Editing a minibinder against a bacterial isomerase

The starting design was a 72-residue minibinder that lay with a loop, its second helix, its first strand and its third helix against the target, an Acidobacteriota 1-(5-phosphoribosyl)-5-[(5-phosphoribosylamino)methylideneamino] imidazole-4-carboxamide isomerase.

Target sequence: MKIYPTLNLQHGAVVSTAGLGGVCPQTPLEVAERLIDEGATRLALVDVDAAMGRGNNRELIGQILQRCHARERKVCVQVAGGVRSSDQAQFFIDLGATWLVVGTILHKSPMVSEQLMARFQSYLTAAIDARGGKVHRSGWVDTTTLTALELAQRAKAYGFRRLLFVDIPEDTETDPDFQTAQDLAAATGLPLVMGGSLTTPRHLEAVHAHHGLKGALVDALLFQQDPSLLAFLQATCA

Starting design: MARKLTLAQAIARYPFLADVIEELAEYAAAGKPELLELPDGRFFVIDSDGISLSGPLDEPERQRALDEVRRR

The two are predicted to dock like this:
């Protein structure tokens, strides 16, 4: 199983999706370097500003990638947010990204999805952001009837070989939606990485127990708060 | 002269691509050759018996290589 400590980047800072209060006092570089020093061989970077269409953190992502590149050991980095064209994909690949995540264009821009797949298939992961098995709405199209399964099948039809399921719980007390994750993996036959709702070692054990679930995204700041979560990360790193 | 690399040798050259190289090697072992473009304009052709490093290519040569992989 592959674990990706996830840095959500907004306005040049790390923000938490796990209900941690306040602004993180560490710089994103400090957070990334500390995780790598503690044994992380993988990171996920999410450009929240680019995903929302409200600016970007590309220079910062480039700095993090360069720091990972300078290490003589494996550090694989997944980049999400702002990959909507061949030029944007090439930009991150040239900086040394391992994986690129494609989200909103899967249902909004079939032509762009085909263009990216035509050249960058090996790098691409299709993101399915869902709640209760229904895709989160991001446009005018009636996405309230679009299921996570339908979007995953479209991603497979475009040629994606890898899925990211971002589980969006109703509140912090909602259990992770492992059923949707399993259904997506089974129906497509594709390896699936799960994120959005995973906060504890027991959640990661559940991911590990499912054959179609190949990895997990976990809020990077949680590893500083929970020694058992950090120990789980260290035990899974080769 | 281009020589085939082992999986470990390819990863040693591009450690930040280890996970994608490993995944493509699994696909190639079960099927047809895979192509991975690299940051420096070179590319890997990954097949069941090793990894070839080629390029850098001009744009028409790159397009032909991509088209050939897709036909498989």
């Amino acid at each position: 199983m592959k674990i990706y400590p996830t840095l959500n980047l907004q306005h040049g800072a790390v923000v938490s999706t796990a209900g941690l209060g306040g602004v993180c006092p560490q710089t994103p570089l400090e957070v990334a370097e500390r995780l790598i020093d503690e044994g992380a061989t993988r990171l996920a970077l999410v450009d929240v500003d680019a995903a929302m269409g409200r600016g970007n953190n590309r220079e910062l992502i480039g700095q993090i990638l360069q720091r990972c590149h300078a290490r003589e050991r494996k550090v694989c980095v997944q980049v999400a947010g702002g990959v909507r064209s061949s030029d944007q994909a090439q930009f991150f690949i040239d900086l040394g990204a391992t994986w690129l995540v494609v989200g909103t264009i899967l249902h909004k821009s079939p032509m762009v999805s085909e263009q990216l797949m035509a050249r960058f298939q090996s790098y691409l992961t299709a993101a399915i952001d869902a709640r209760g098995g229904k895709v989160h709405r991001s446009g005018w199209v009636d996405t309230t009837t679009l299921t996570a399964l339908e979007l995953a099948q479209r991603a497979k039809a475009y040629g994606f070989r890898r899925l990211l399921f971002v589980d969006i719980p109703e509140d912090t007390e909602t259990d992770p939606d492992f059923q949707t994750a399993q259904d997506l993996a089974a129906a497509t036959g594709l390896p699936l990485v799960m994120g959005g709702s995973l906060t504890t070692p027991r959640h990661l054990e559940a991911v590990h127990a499912h054959h179609g679930l190949k990895g997990a995204l976990v809020d990077a700041l949680l590893f500083q708060q929970d020694p058992s979560l950090l120990a789980f990360l260290q035990a899974t790193c080769a | 002269m281009a020589r085939k690399l082992t999986l470990a040798q390819a990863i040693a050259r591009y450690p930040f691509l280890a996970d994608v190289i490993e995944e493509l090697a699994e696909y190639a072992a079960a099927g047809k050759p895979e192509l991975l473009e690299l940051p420096d304009g070179r590319f890997f052709v990954i097949d069941s018996d090793g990894i070839s490093l080629s390029g850098p290519l001009d744009e028409p040569e790159r397009q032909r290589a991509l088209d050939e992989v897709r036909r498989r």

The binder's second helix rested on target Trp99 and Ser122, while its first strand made backbone hydrogen bonds to target Ser122 and Tyr123. All structures and binding effects here were computed, and none was tested experimentally.

The first variant combined p.Glu23Leu and p.Glu34Trp. Binder Glu23, in the second helix, had packed on target Trp99, and Glu34, in the first strand, had formed a salt bridge with target Arg161. As for this pair, the binder ended up binding far worse in the prediction. No reliable pose emerged, perhaps because two acids had been removed beside a positively charged surface.

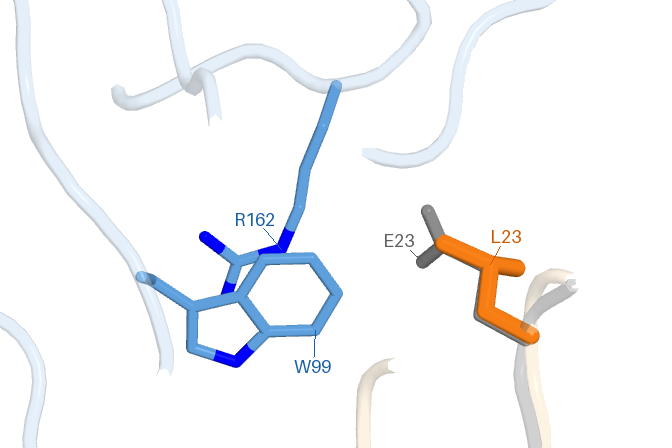
p.Glu23Leu laid onto the earlier pose by target Trp99 and Arg162, with the old side chain gray, the new one orange and target residues blue. In every panel, a dashed line is a polar contact in that particular model; the discussion ignores those that don't recur across predictions.

Next came p.Asp19Gln and p.Leu66Arg. Binder Asp19, in the second helix, had paired with target Arg42 and touched Lys2, Cys76 and Trp99; Leu66, in the third helix, had grazed target Arg119. These edits likely made the binder far looser than the running best. Its placement became uncertain, plausibly because neutral glutamine could not replace the salt bridge.

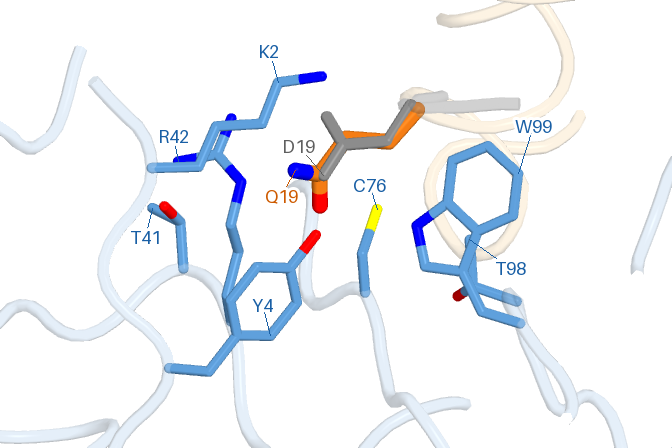
p.Asp19Gln laid onto the earlier pose, near target Lys2, Arg42 and Trp99.

Another variant joined p.Phe16Trp, p.Glu34Asn and p.Leu66Arg. Binder Phe16, in the loop, had packed on target His69 and Gly96 and made a backbone hydrogen bond to Thr98; Glu34 had paired with target Arg161, and Leu66 had brushed Arg119. Carrying these edits, the binder was improved in predicted binding and became the running best. Trp16 kept the loop contacts, Asn34 hydrogen-bonded to Arg161, and Arg66 packed on Arg119 despite their like charges. Binder Asp19 and Glu23 gained salt bridges to target Lys2, while Glu37 lost one to Arg119. The larger ring may have helped, but no edit was isolated.

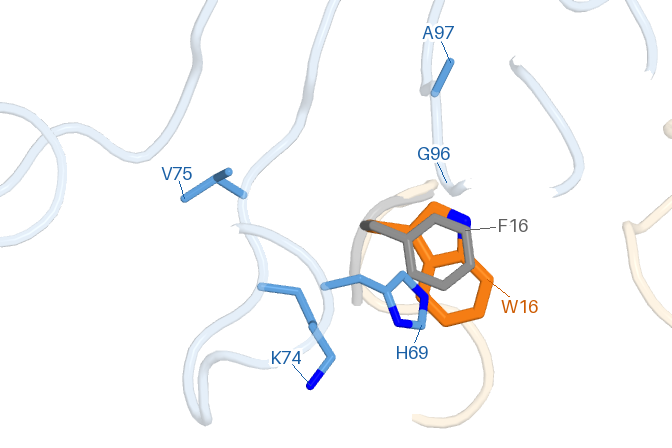
p.Phe16Trp beside target His69, Lys74 and Gly96.

On that background came p.Glu23Met and p.Leu36Met. Binder Glu23 now paired with target Lys2 and Arg162 while resting on Trp99, and Leu36, in the first strand, packed on target Tyr123. In silico, affinity declined steeply relative to the running best. The model found no convincing pose. Methionine could supply packing but no charge, again suggesting that position 23 needed an acid.

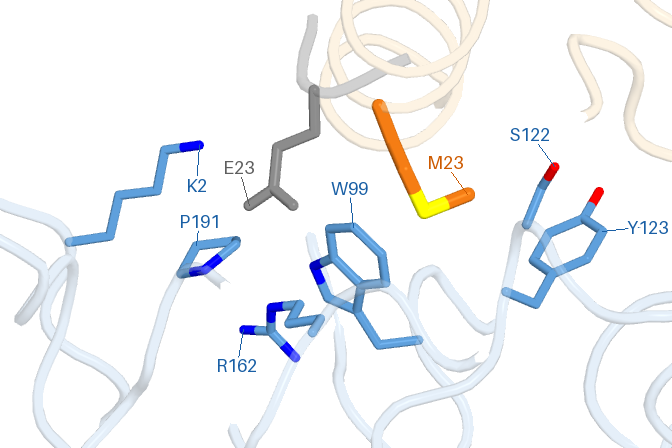
p.Glu23Met laid onto the earlier pose, near target Lys2, Trp99 and Arg162.

The next set was p.Val20Ala, p.Glu23Arg and p.Arg66Asn. Binder Val20, in the second helix, had packed on target Thr98 and Trp99, Glu23 had bridged Lys2 and Arg162, and Arg66 had leaned on Arg119. As for this set, the binder ended up with far worse modeled binding and no settled position. Arginine at 23 probably repelled the former partners, and alanine offered less packing surface.

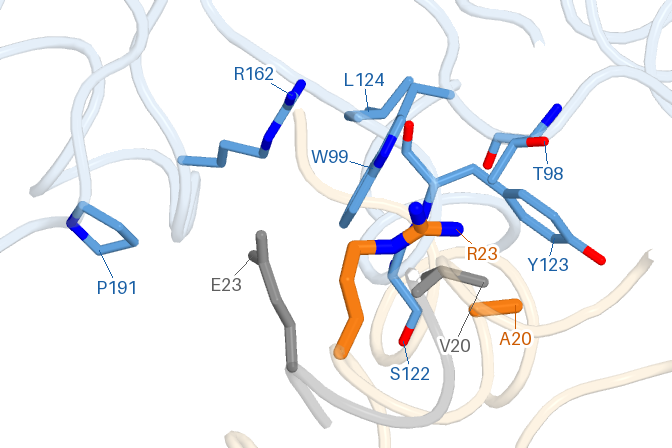
p.Glu23Arg and p.Val20Ala laid onto the earlier pose, near target Thr98, Trp99 and Arg162.

Then p.Trp16Tyr accompanied p.Val20Asp. Binder Trp16 had lain against target His69 and Gly96, and Val20 against Thr98 and Trp99. The pair likely made the binder much looser than the running best. No dependable complex was predicted. Tyrosine preserved an aromatic ring, so suspicion fell more on aspartate, whose charge would be costly to bury against tryptophan.

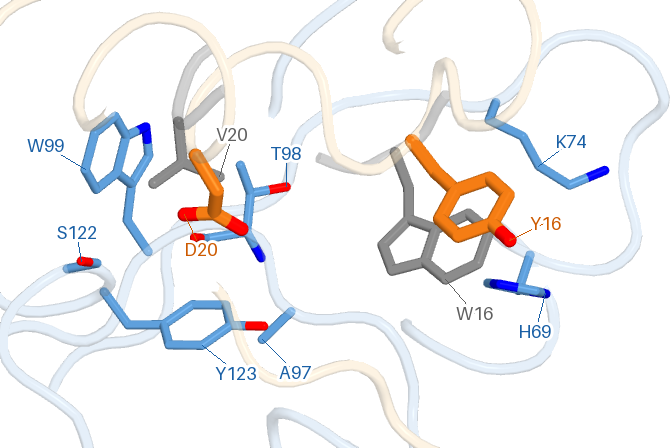
p.Trp16Tyr and p.Val20Asp laid onto the earlier pose, near target His69, Thr98 and Trp99.

A further variant contained p.Leu17Gln, p.Glu37Ser and p.Arg66Met. Binder Leu17, in the loop, had lightly touched target Ala97, Thr98 and Tyr123; Glu37, in the first strand, had made a backbone hydrogen bond to Tyr123; Arg66 had packed on Arg119. Carrying these edits, the binder was severely impaired in predicted binding. Yet Gln17 hydrogen-bonded to the Ala97 backbone and packed on Tyr123, Ser37 kept the backbone bond, and Met66 grazed target Ala118. Binder Asp19 and Glu23 lost their bridges to target Lys2, though Glu59 gained one to Arg119. These contacts did not clearly explain so large a drop.

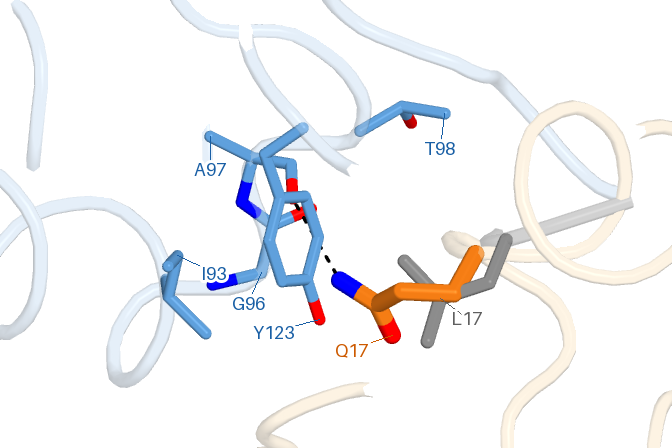
p.Leu17Gln among target Ala97, Thr98 and Tyr123.

The edits p.Pro15Val, p.Tyr27Asp and p.Asn34Gln followed. Binder Pro15, in the loop, had packed on target Lys74. Tyr27, in the second helix, had touched target Arg161 and Pro191 and hydrogen-bonded to the Arg161 backbone, and Asn34 had also bonded to Arg161. In silico, affinity fell far below that of the running best, leaving the pose unresolved. Aspartate probably lacked tyrosine's reach, and losing proline may have loosened the loop.

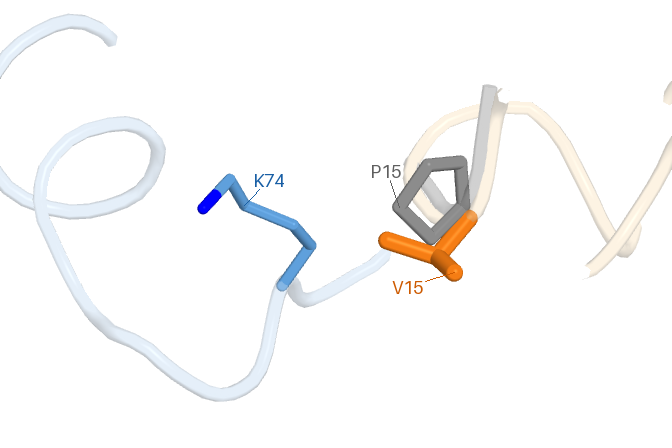
p.Pro15Val laid onto the earlier pose beside target Lys74.

Both p.Glu22Gln and p.Leu24Lys changed the second helix, where binder Glu22 had skimmed target Lys2 and Leu24 had packed on Ser122. As for these edits, the binder ended up binding far worse computationally. It had no trustworthy pose. Both made the helix more positive, which may have suited this basic surface poorly.

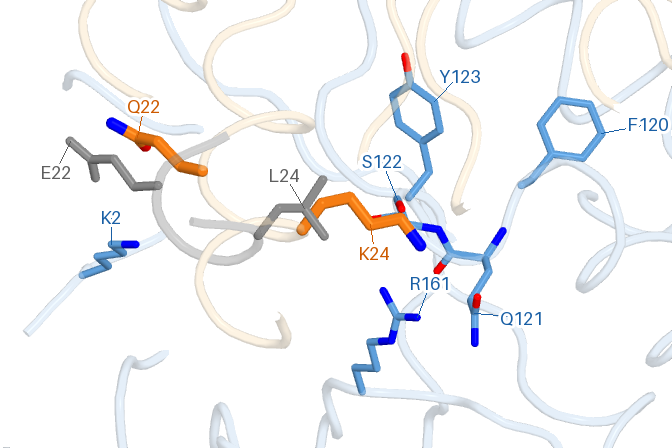
p.Glu22Gln and p.Leu24Lys laid onto the earlier pose, near target Lys2, Ser122 and Arg161.

Next were p.Glu23Asp and p.Arg66Phe. Binder Glu23 had contacted target Lys2, Arg162 and Trp99, and Arg66 had contacted Arg119. The pair likely made the binder neither tighter nor looser, and the running best stayed. Asp23 retained both salt bridges and the packing, Phe66 rested on Arg119, and binder Glu37 regained its bridge to that arginine. Charge apparently mattered more than length at position 23.

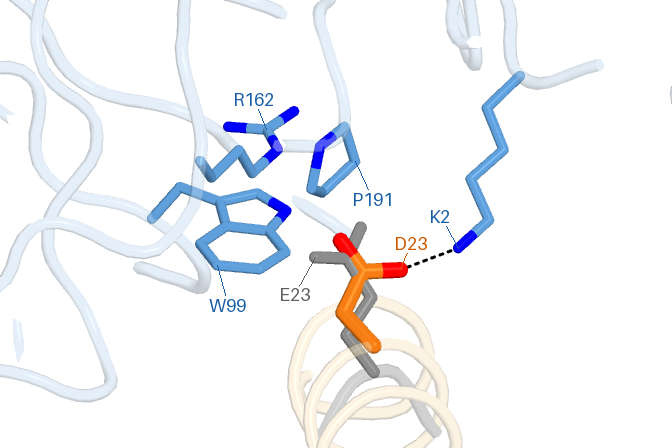
p.Glu23Asp with target Lys2, Trp99 and Arg162.

Another pairing was p.Pro39Leu with p.Arg66Gly. Binder Pro39, in the first strand, had packed on target Ile93, and Arg66 on Arg119. Carrying these edits, the binder was greatly impaired in modeled binding and could not be placed reliably. Removing proline and putting glycine in a helix both add flexibility, so either might have unsettled the fold.

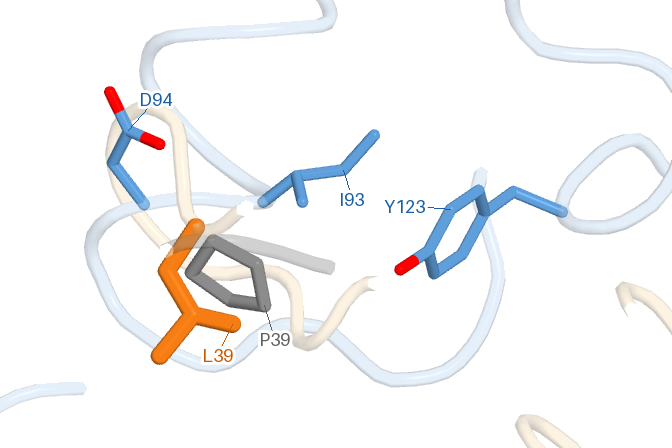
p.Pro39Leu laid onto the earlier pose, near target Ile93, Asp94 and Tyr123.

Then came p.Trp16His, p.Glu23Asp and p.Arg42Lys. Binder Trp16 had packed on target His69 and Gly96, and Glu23 had paired with Lys2 and Arg162; the binder's own Arg42, in its second strand, had no steady target contact. In silico, affinity was on par with the running best, which was retained. His16 and Asp23 preserved their predecessors' contacts, and Lys42 remained unengaged. A smaller ring seemed adequate at position 16.

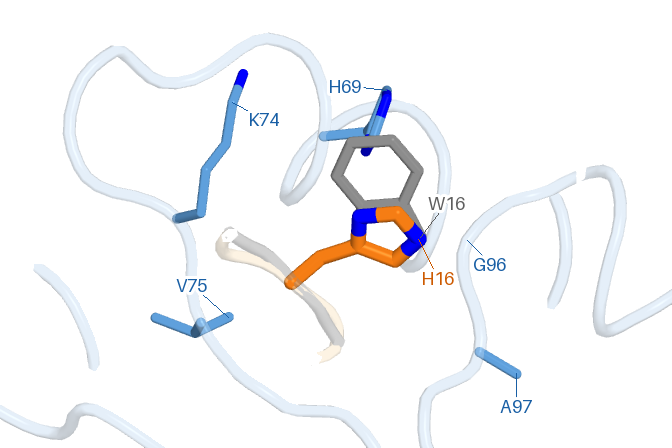
p.Trp16His beside target His69, Lys74 and Gly96.

The following variant combined p.Pro15Tyr, p.Val20Trp and p.Leu24Tyr. These binder positions had touched target Lys74, Thr98 with Trp99, and Ser122, respectively. As for this trio, the binder ended up with far worse predicted binding. No credible pose was found, possibly because the bulky rings crowded the interface.

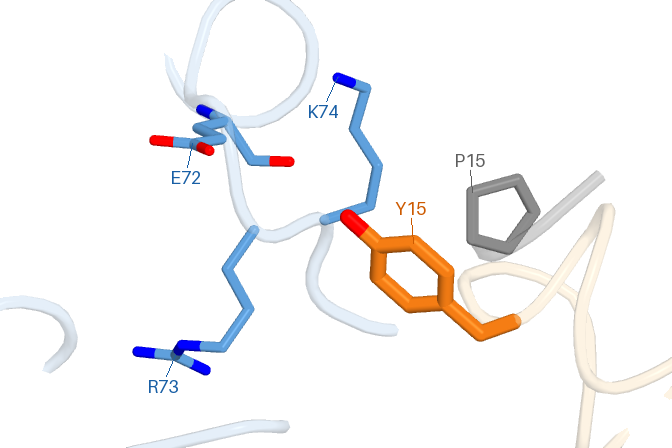
p.Pro15Tyr laid onto the earlier pose, near target Glu72, Arg73 and Lys74.

Next, p.Val20Leu came with p.Leu36Val. Binder Val20 had packed on target Thr98 and Trp99, and Leu36 on Tyr123. The pair likely made the binder tighter, and it became the running best. Leu20 kept both contacts and also reached Tyr123, which Val36 still touched. Leucine may have filled the space better, and the swaps also matched leucine's preference for helices and valine's for strands.

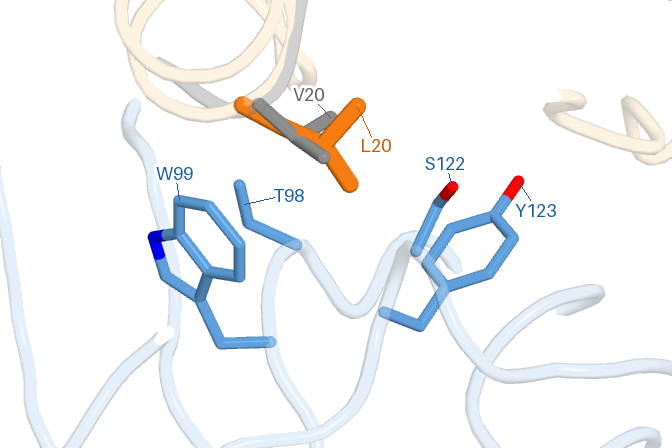
p.Val20Leu among target Thr98, Trp99, Ser122 and Tyr123.

To that design were added p.Leu24Ala and p.Leu35Phe. Binder Leu24 had packed on target Ser122, and Leu35, in the first strand, had made a backbone hydrogen bond to it. Carrying these edits, the binder was improved in predicted binding and became the running best. Ala24 made no steady contact and Phe35 only brushed Ser122, but binder Leu20 now packed on Ser122, Leu17 on Tyr123, and Tyr27 bonded to the Arg161 backbone. Binder Asp19 lost a hydrogen bond to target Tyr4, and Glu22 a bridge to Lys2. The gain may have been indirect, with a smaller residue at 24 letting the helix settle.

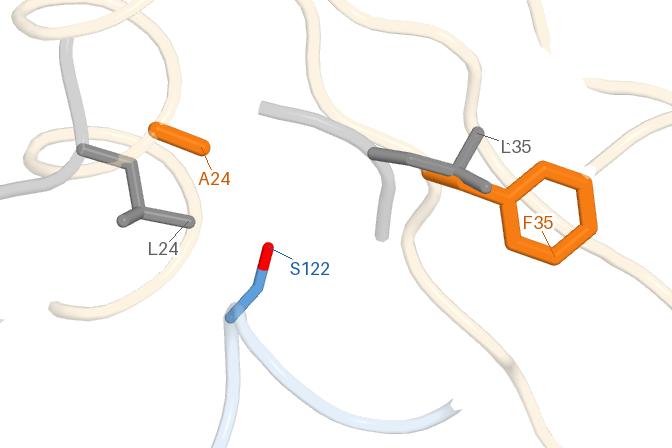
p.Leu35Phe and p.Leu24Ala near target Ser122.

That design was the overall best, with a confident modeled interface and far better predicted binding than the start. It carried p.Phe16Trp, p.Val20Leu, p.Leu24Ala, p.Glu34Asn, p.Leu35Phe, p.Leu36Val and p.Leu66Arg.

Final design: MARKLTLAQAIARYPWLADLIEEAAEYAAAGKPNFVELPDGRFFVIDSDGISLSGPLDEPERQRARDEVRRR

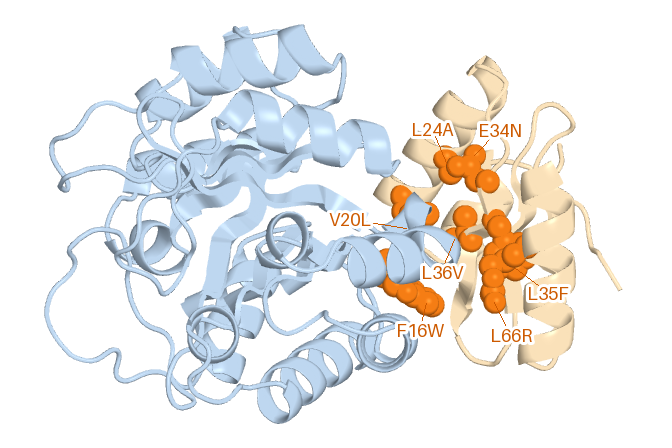
The final complex, with the target pale blue, the binder pale orange and side chains differing from the start as orange spheres.

Although edits always came in groups, the predictions favored a consistent pattern: a medium hydrophobic residue at binder position 20, against target Thr98, Trp99 and Tyr123, flanked by acids at 19 and 23 facing target Lys2, Arg42 and Arg162. They favored a ring at 16 by target His69 and Gly96, a small residue at 24, Tyr27 and a hydrogen-bonding residue at 34 by target Arg161, and branched hydrophobic residues at 17 and 36 on target Tyr123. Binder Glu37 and the prolines at 15 and 39 seemed worth keeping, while position 66 accepted arginine or phenylalanine. The predictions argued against removing the acids at 19 or 23, placing a tiny, charged or very bulky residue at 20, and putting lysine or tyrosine at 24.